A binder for this site on a DinB-like domain-containing protein from Cytophagales faced a mixed chemical problem. Charged side chains and histidines lay among aromatic and aliphatic groups, many of them on loops, so covering the nonpolar surface also meant finding partners for polar groups taken out of water.

Target sequence: MDALDRLTAYIDQVPTGLGNLSEAQITSQQPGKWSRKEILGHLIDSAINNLKRFTDAQFADGSYLVQPYNQDELVRVNQYQHVPLGQLLVLWQSLNRQILVVTRAIPEDTLRQPIQFSQINTKLKTLEWLINDYVAHLEHHLKTLL

Starting binder, 73 residues in three helices: MSRSEEARDSIASAREAFERLIGGGVDDETREKFEALAARAEEILDEADDPDEPDVSEEAADHLDEAILIAMR

Folding the sequences together gives this model.
Amino acid sequence: MDALDRLTAYIDQVPTGLGNLSEAQITSQQPGKWSRKEILGHLIDSAINNLKRFTDAQFADGSYLVQPYNQDELVRVNQYQHVPLGQLLVLWQSLNRQILVVTRAIPEDTLRQPIQFSQINTKLKTLEWLINDYVAHLEHHLKTLL
Amino acid sequence: MSRSEEARDSIASAREAFERLIGGGVDDETREKFEALAARAEEILDEADDPDEPDVSEEAADHLDEAILIAMR
């Protein structure tokens, strides 16, 4: 899965890219928008929730129903603007290293595990699709973060 | 409830969930993509001769599934 190779590379590239920015650059924000630090915090939240999805999906009875999370509220309560960048980077890196451990160990048959986002879907995605989508979402935010 | 009524209820639920879960922090590109997918699902149902046909509801559901995904990432 090419996405996992790309994720492997990002784990080292993101801290290097952010390390080139000043504290002012990483905390600067327009009204109503996330700063770079808050975007990194959102990526931490994404990693937490998707690690749970990638693990729980492997032993679901039937299709796995994805659970939502509240993105704005999580960024607010976690206070990411006020956490040292180095601490956030360690957390983000560690979560993604565990995601790689889990996802690379998934048996090929289990990659076809049906994933459901809505009770009325007539077409389901697969666990493999969800993993690819996690990396694509990360890549979307890297455009702004770095 | 008919297929098309269920589909319309799900689109409305997805729109409500998007605003509650993502709020004001979402970037403009993500919001625009969500709105386009939800609107396309509605359009498929609105333009169909028989919106209760399985093929029609399946096509609308495909767009709705992508919209729901954006809200849940």

All structures and binding effects described here were computed, and only experiments could confirm them. Each step altered the baseline, meaning the best design so far, and mutations were carried forward only where stated.

The first step changed the binder's last residue, arginine 73, to leucine, and the modelled interface deteriorated sharply. Arg73 had formed a salt bridge with target Asp133, rested against His137 and made a backbone hydrogen bond to Tyr69. Leucine cannot pair with a carboxylate, and the variant could not be placed reliably.

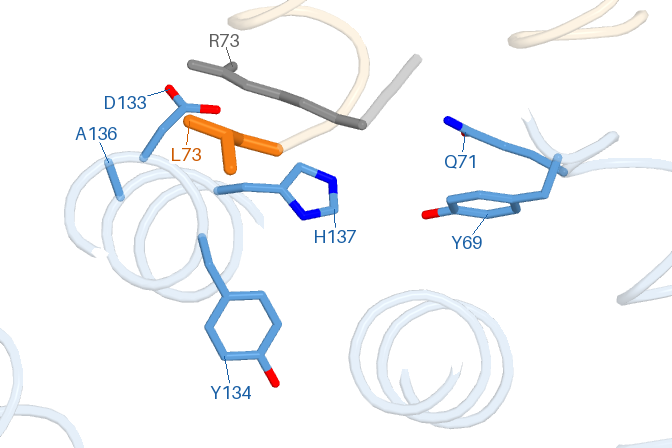
Arginine 73 (gray, old) to leucine (orange, new), overlaid on the earlier pose near target Tyr69, Asp133 and His137 (blue). These views use one predicted model apiece and draw its polar contacts as dashes; the discussion ignores those that don't recur across predictions.

Changing glutamate 66 to aspartate in helix 3 left computed binding about level. The shorter acid formed a salt bridge with target Lys125, which Glu66 had only grazed. An exposed ion pair may barely repay the cost of displacing water.

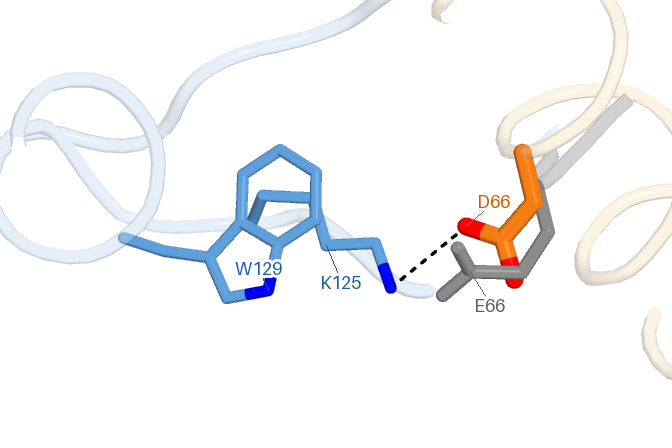
Glutamate 66 to aspartate, with target Lys125 and Trp129.

Leucine 69 to isoleucine, also in helix 3, scored above the baseline and was kept. Both isomers lay against target Phe117 and Trp129, so branching nearer the backbone may have fitted this aromatic pair better. Binder Ile22 also gained contact with target Gln71.

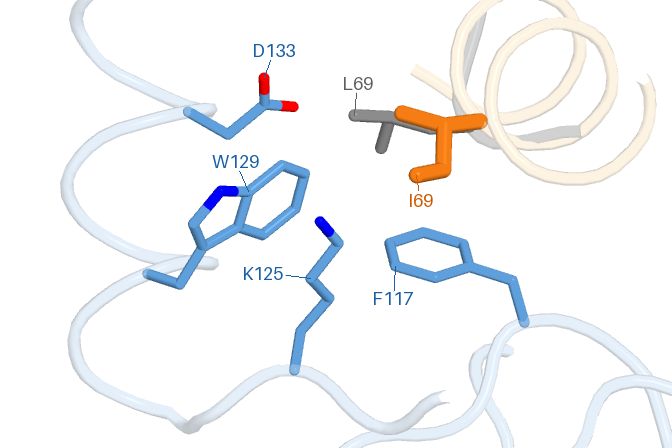
Leucine 69 to isoleucine, beside target Phe117 and Trp129.

With arginine 73 changed to glutamate, computed binding fell steeply. No dependable pose emerged. An acid in place of the cation paired with target Asp133 suggested charge repulsion as one contribution in this baseline.

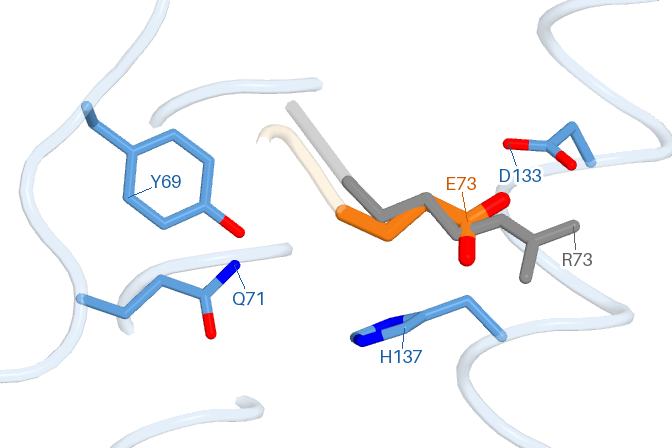
Arginine 73 to glutamate, with target Asp133 and His137.

The next step combined aspartate 65 to glutamate with alanine 71 to isoleucine in helix 3; the modelled interface improved, and both joined the baseline. The longer acid moved its hydrogen bond from target Asn121 to Ser118 while still touching Asn121, and binder Leu64 met target Ile120. Ile71, like the alanine, hardly reached target Gln71. The contacts pointed toward position 65, but neither mutation was tested alone.

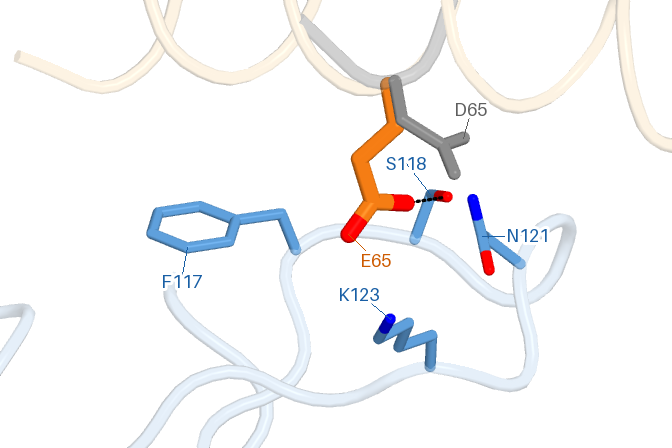
Aspartate 65 to glutamate, near target Ser118 and Asn121.

Isoleucine 68 to arginine was expected to reduce affinity. This helix 3 position exchanged contact with target Phe117 for contact with Ser118, while binder Leu64 lost target Ile120 and binder Glu65 lost its hydrogen bond. A flexible cation apparently served the aromatic patch less well than a compact hydrocarbon.

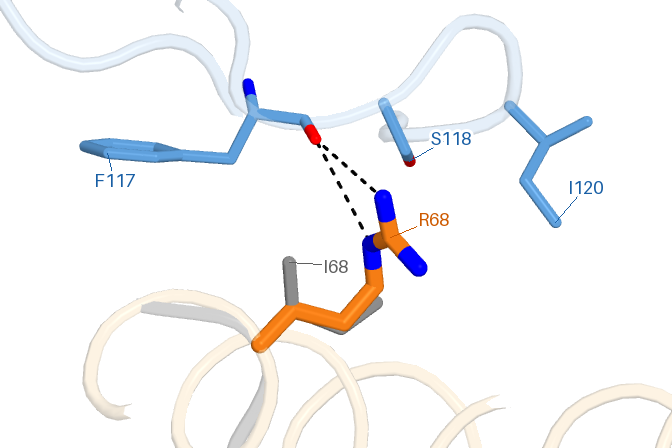
Isoleucine 68 to arginine, with target Phe117, Ser118 and Ile120.

In the loop before helix 2, aspartate 27 to glycine scored far below the baseline. Asp27 had hydrogen-bonded to target His140, whereas glycine merely brushed Lys33. Its neighbours suffered too: binder Val26 lost its backbone bond to target Lys33, and binder Glu29 lost target His140 and Lys143. The aspartate probably helped position the whole segment.

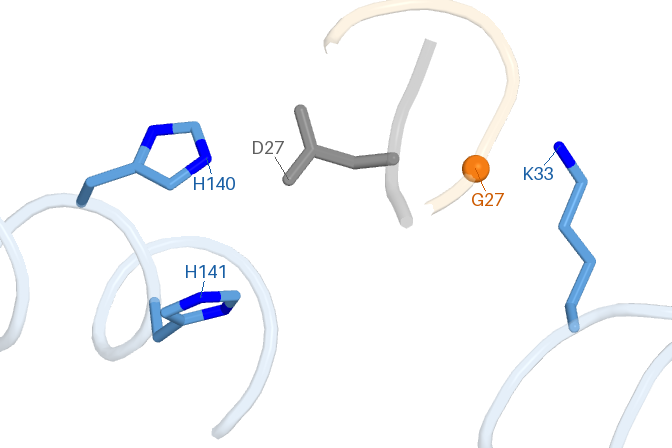
Aspartate 27 to glycine, near target Lys33 and His140.

Pairing leucine 21 to tyrosine in helix 1 with methionine 72 to valine in helix 3 made little difference to computed binding. Tyr21 kept leucine's contacts with target Pro68 and Asn70 and added Tyr69, but lost a backbone bond to Asp72. Val72 preserved methionine's packing against target Val66, Pro68 and Phe117 and its backbone bond to Arg53. Each mutation may have been tolerated, or their effects may have cancelled.

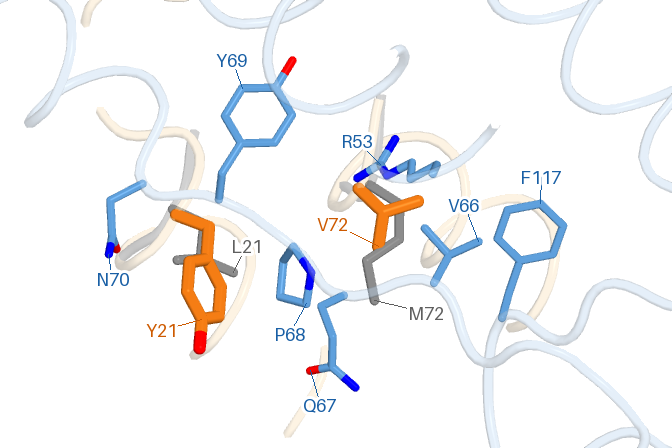
Leucine 21 to tyrosine and methionine 72 to valine, with target Val66, Pro68, Tyr69 and Phe117.

When arginine 20 to asparagine in helix 1 accompanied valine 26 to tyrosine in the following loop, the modelled interface deteriorated. Position 20 retained its backbone bond to target Asn70. Tyr26 gave up valine's bond to target Lys33 but reached Trp34 and His42 and hydrogen-bonded to His137 and His141. Elsewhere, binder Glu29 lost its salt bridge and Glu65 its hydrogen bond, losses that perhaps outweighed the ring's new contacts.

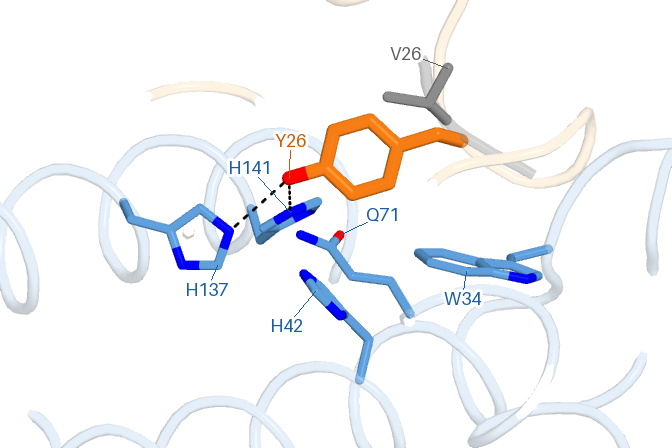
Valine 26 to tyrosine, among target Trp34, His42, His137 and His141.

Aspartate 27 to asparagine lowered computed binding greatly. The amide lost the hydrogen bond to target His140, and binder Val26 again let go of target Lys33. Since asparagine is nearly the same size as aspartate, the charged carboxylate seemed to be what mattered.

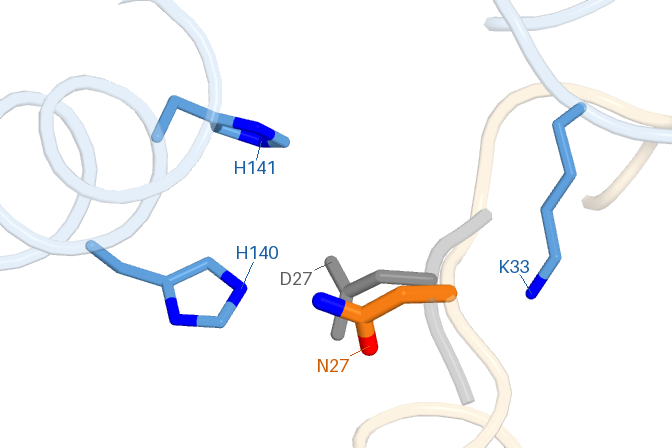
Aspartate 27 to asparagine, near target Lys33 and His140.

Isoleucine 22 to alanine in helix 1, together with arginine 73 to glutamine, scored on a par with the baseline. Ala22 largely withdrew from target Gln71, while binder Gly24 and Gly25 gained backbone bonds to target Asp72. Gln73 kept arginine's partners, replacing the salt bridge to target Asp133 with a hydrogen bond. In this combination, a neutral polar residue appeared sufficient.

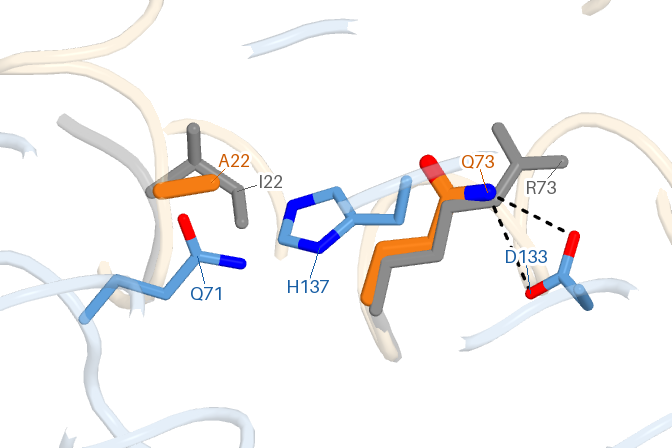
Isoleucine 22 to alanine and arginine 73 to glutamine, with target Gln71, Asp133 and His137.

A large drop in predicted affinity followed the mutation of glycine 23 to asparagine, just after helix 1. Neither residue made much contact with target Asp72, but binder Arg20 lost its bond to target Asn70, and binder Leu21 its packing against target Pro68 and Asn70. Glycine may have allowed a turn that held those neighbours in place.

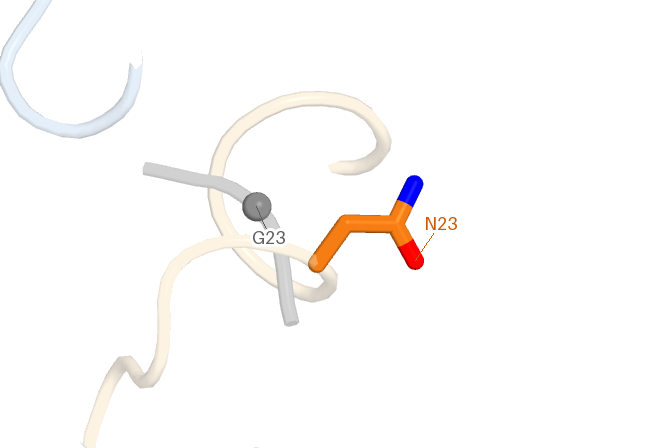
Glycine 23 to asparagine, with the old binder overlaid on the new pose and no target residue near enough to draw.

Computed binding went down for arginine 20 to alanine plus leucine 21 to phenylalanine. Ala20 maintained the backbone bond to target Asn70. Phe21, like tyrosine earlier, added target Tyr69 and lost the backbone bond to Asp72. The contacts did not explain why this pair fared worse than the pair containing Tyr21.

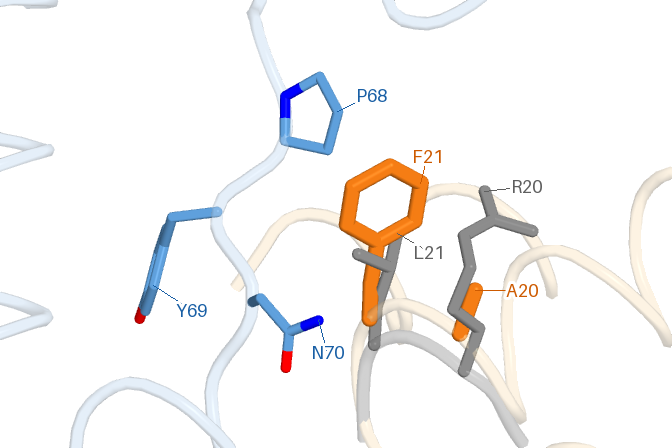
Arginine 20 to alanine and leucine 21 to phenylalanine, beside target Pro68, Tyr69 and Asn70.

Arginine 73 to isoleucine scored far below the baseline. As with leucine, the binder's placement became uncertain, plausibly because a hydrocarbon offered target Asp133 no polar partner.

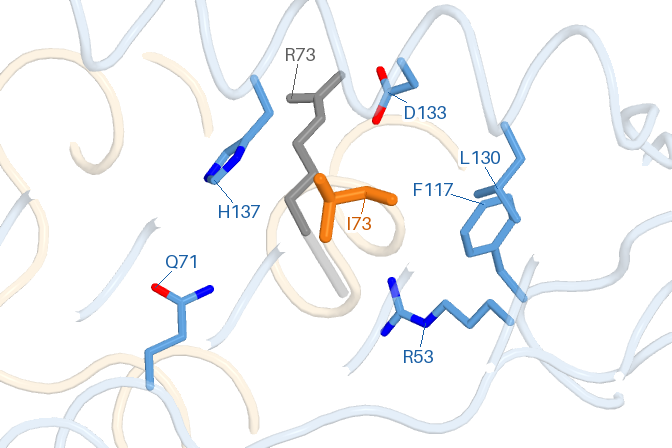
Arginine 73 to isoleucine, with target Arg53, Asp133 and His137.

The modelled interface deteriorated badly on changing methionine 72 to tryptophan. The residue kept target Arg53, Pro68 and Phe117 but lost Val66, and binder Arg20 and Leu21 lost nearby contacts. The rigid indole was probably too bulky for a space that had accommodated methionine and valine.

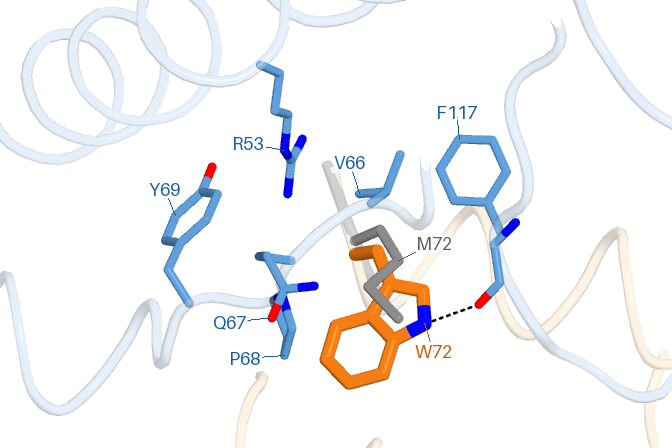
Methionine 72 to tryptophan, among target Arg53, Val66, Pro68 and Phe117.

Combining aspartate 27 to valine with arginine 73 to valine was expected to reduce affinity severely. The side chains that had engaged target His140 and Asp133 were both gone, and without a credible pose their shares of the loss could not be judged.

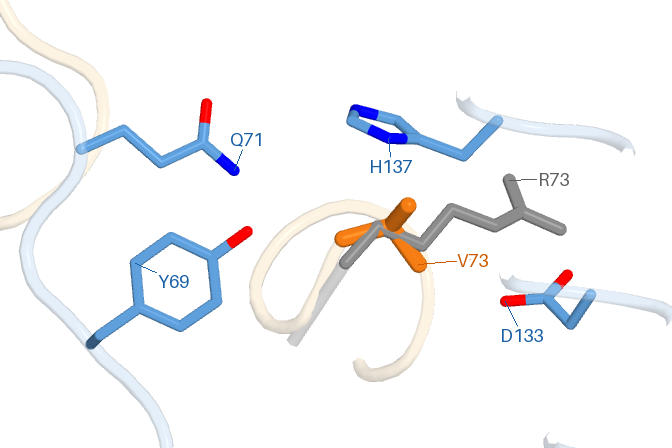
Arginine 73 to valine in the double mutant, near target Tyr69, Asp133 and His137.

Arginine 73 to valine alone also sent computed binding far down. The pose remained unresolved even with binder Asp27 present, so a nonpolar terminal residue was enough to disrupt the modelled complex.

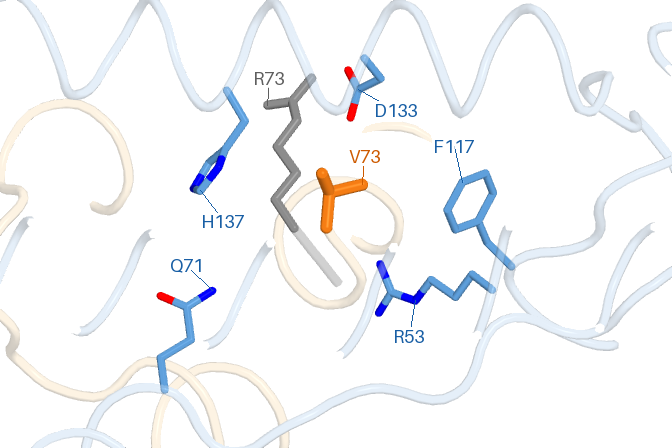
Arginine 73 to valine, with target Phe117, Asp133 and His137.

In helix 1, alanine 7 to isoleucine improved the modelled interface and entered the baseline. Alanine had made no lasting target contact. The larger side chain reached target Ile120, and binder Arg3 settled against the same residue and hydrogen-bonded to its backbone. Burying more of this nonpolar loop residue was the likely benefit.

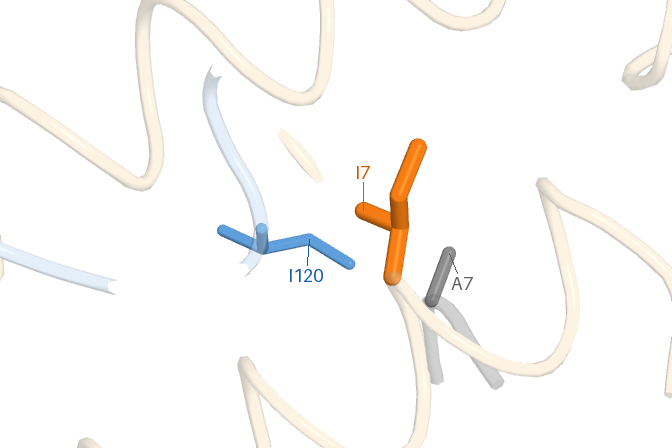
Alanine 7 to isoleucine, beside target Ile120.

Arginine 73 to glutamate, repeated on this baseline, left computed binding essentially unchanged. Glu73 retained the contacts with target Tyr69 and His137 and lay against Asp133 despite their like charges. The mutations at binder positions 7, 65 and 71, acquired since the earlier attempt, may have steadied the complex enough to tolerate the repulsion. Arg73 stayed.

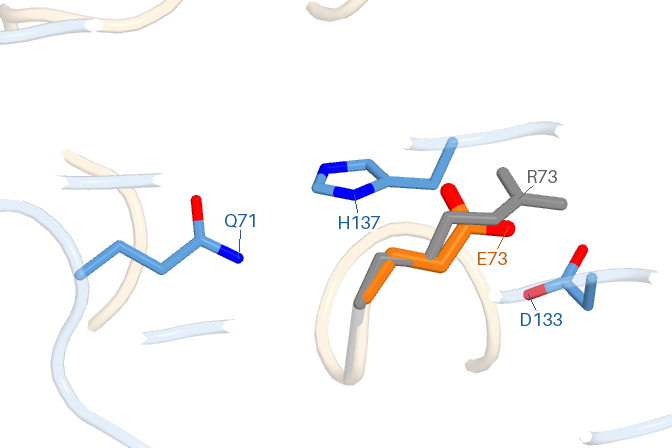
Arginine 73 to glutamate, near target Gln71, Asp133 and His137.

The best design carried alanine 7 to isoleucine, aspartate 65 to glutamate, leucine 69 to isoleucine and alanine 71 to isoleucine. It scored far above the start, with a confidently predicted interface.

Final sequence: MSRSEEIRDSIASAREAFERLIGGGVDDETREKFEALAARAEEILDEADDPDEPDVSEEAADHLEEAIIIIMR

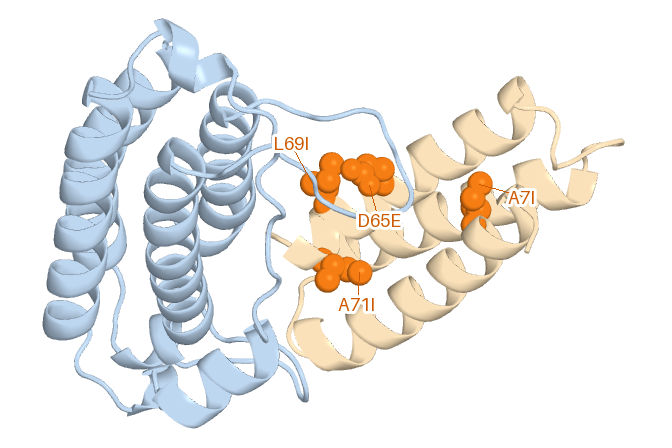
The final complex, with the target pale blue, the binder pale orange and side chains that differ from the start as orange spheres.

The predictions favored aliphatic side chains over the target's nonpolar patches: binder Ile68 on target Phe117, Ile69 on Phe117 and Trp129, Ile7 and Leu64 on Ile120, and Leu21 and Met72 around Pro68. Around these they favored specific polar partners, with binder Asp27 for target His140, Glu65 (tested only alongside Ile71) for Ser118, and a long polar residue at position 73, most dependably arginine, for Asp133. Glycine was preferred at position 23. They disfavored aliphatic residues at 73, arginine at 68, tryptophan at 72 and loss of the carboxylate at 27. Glutamate at 73 was tolerated only in the best-scoring background, and variants with aromatic rings at 21 or 26 gained contacts without any gain in predicted affinity.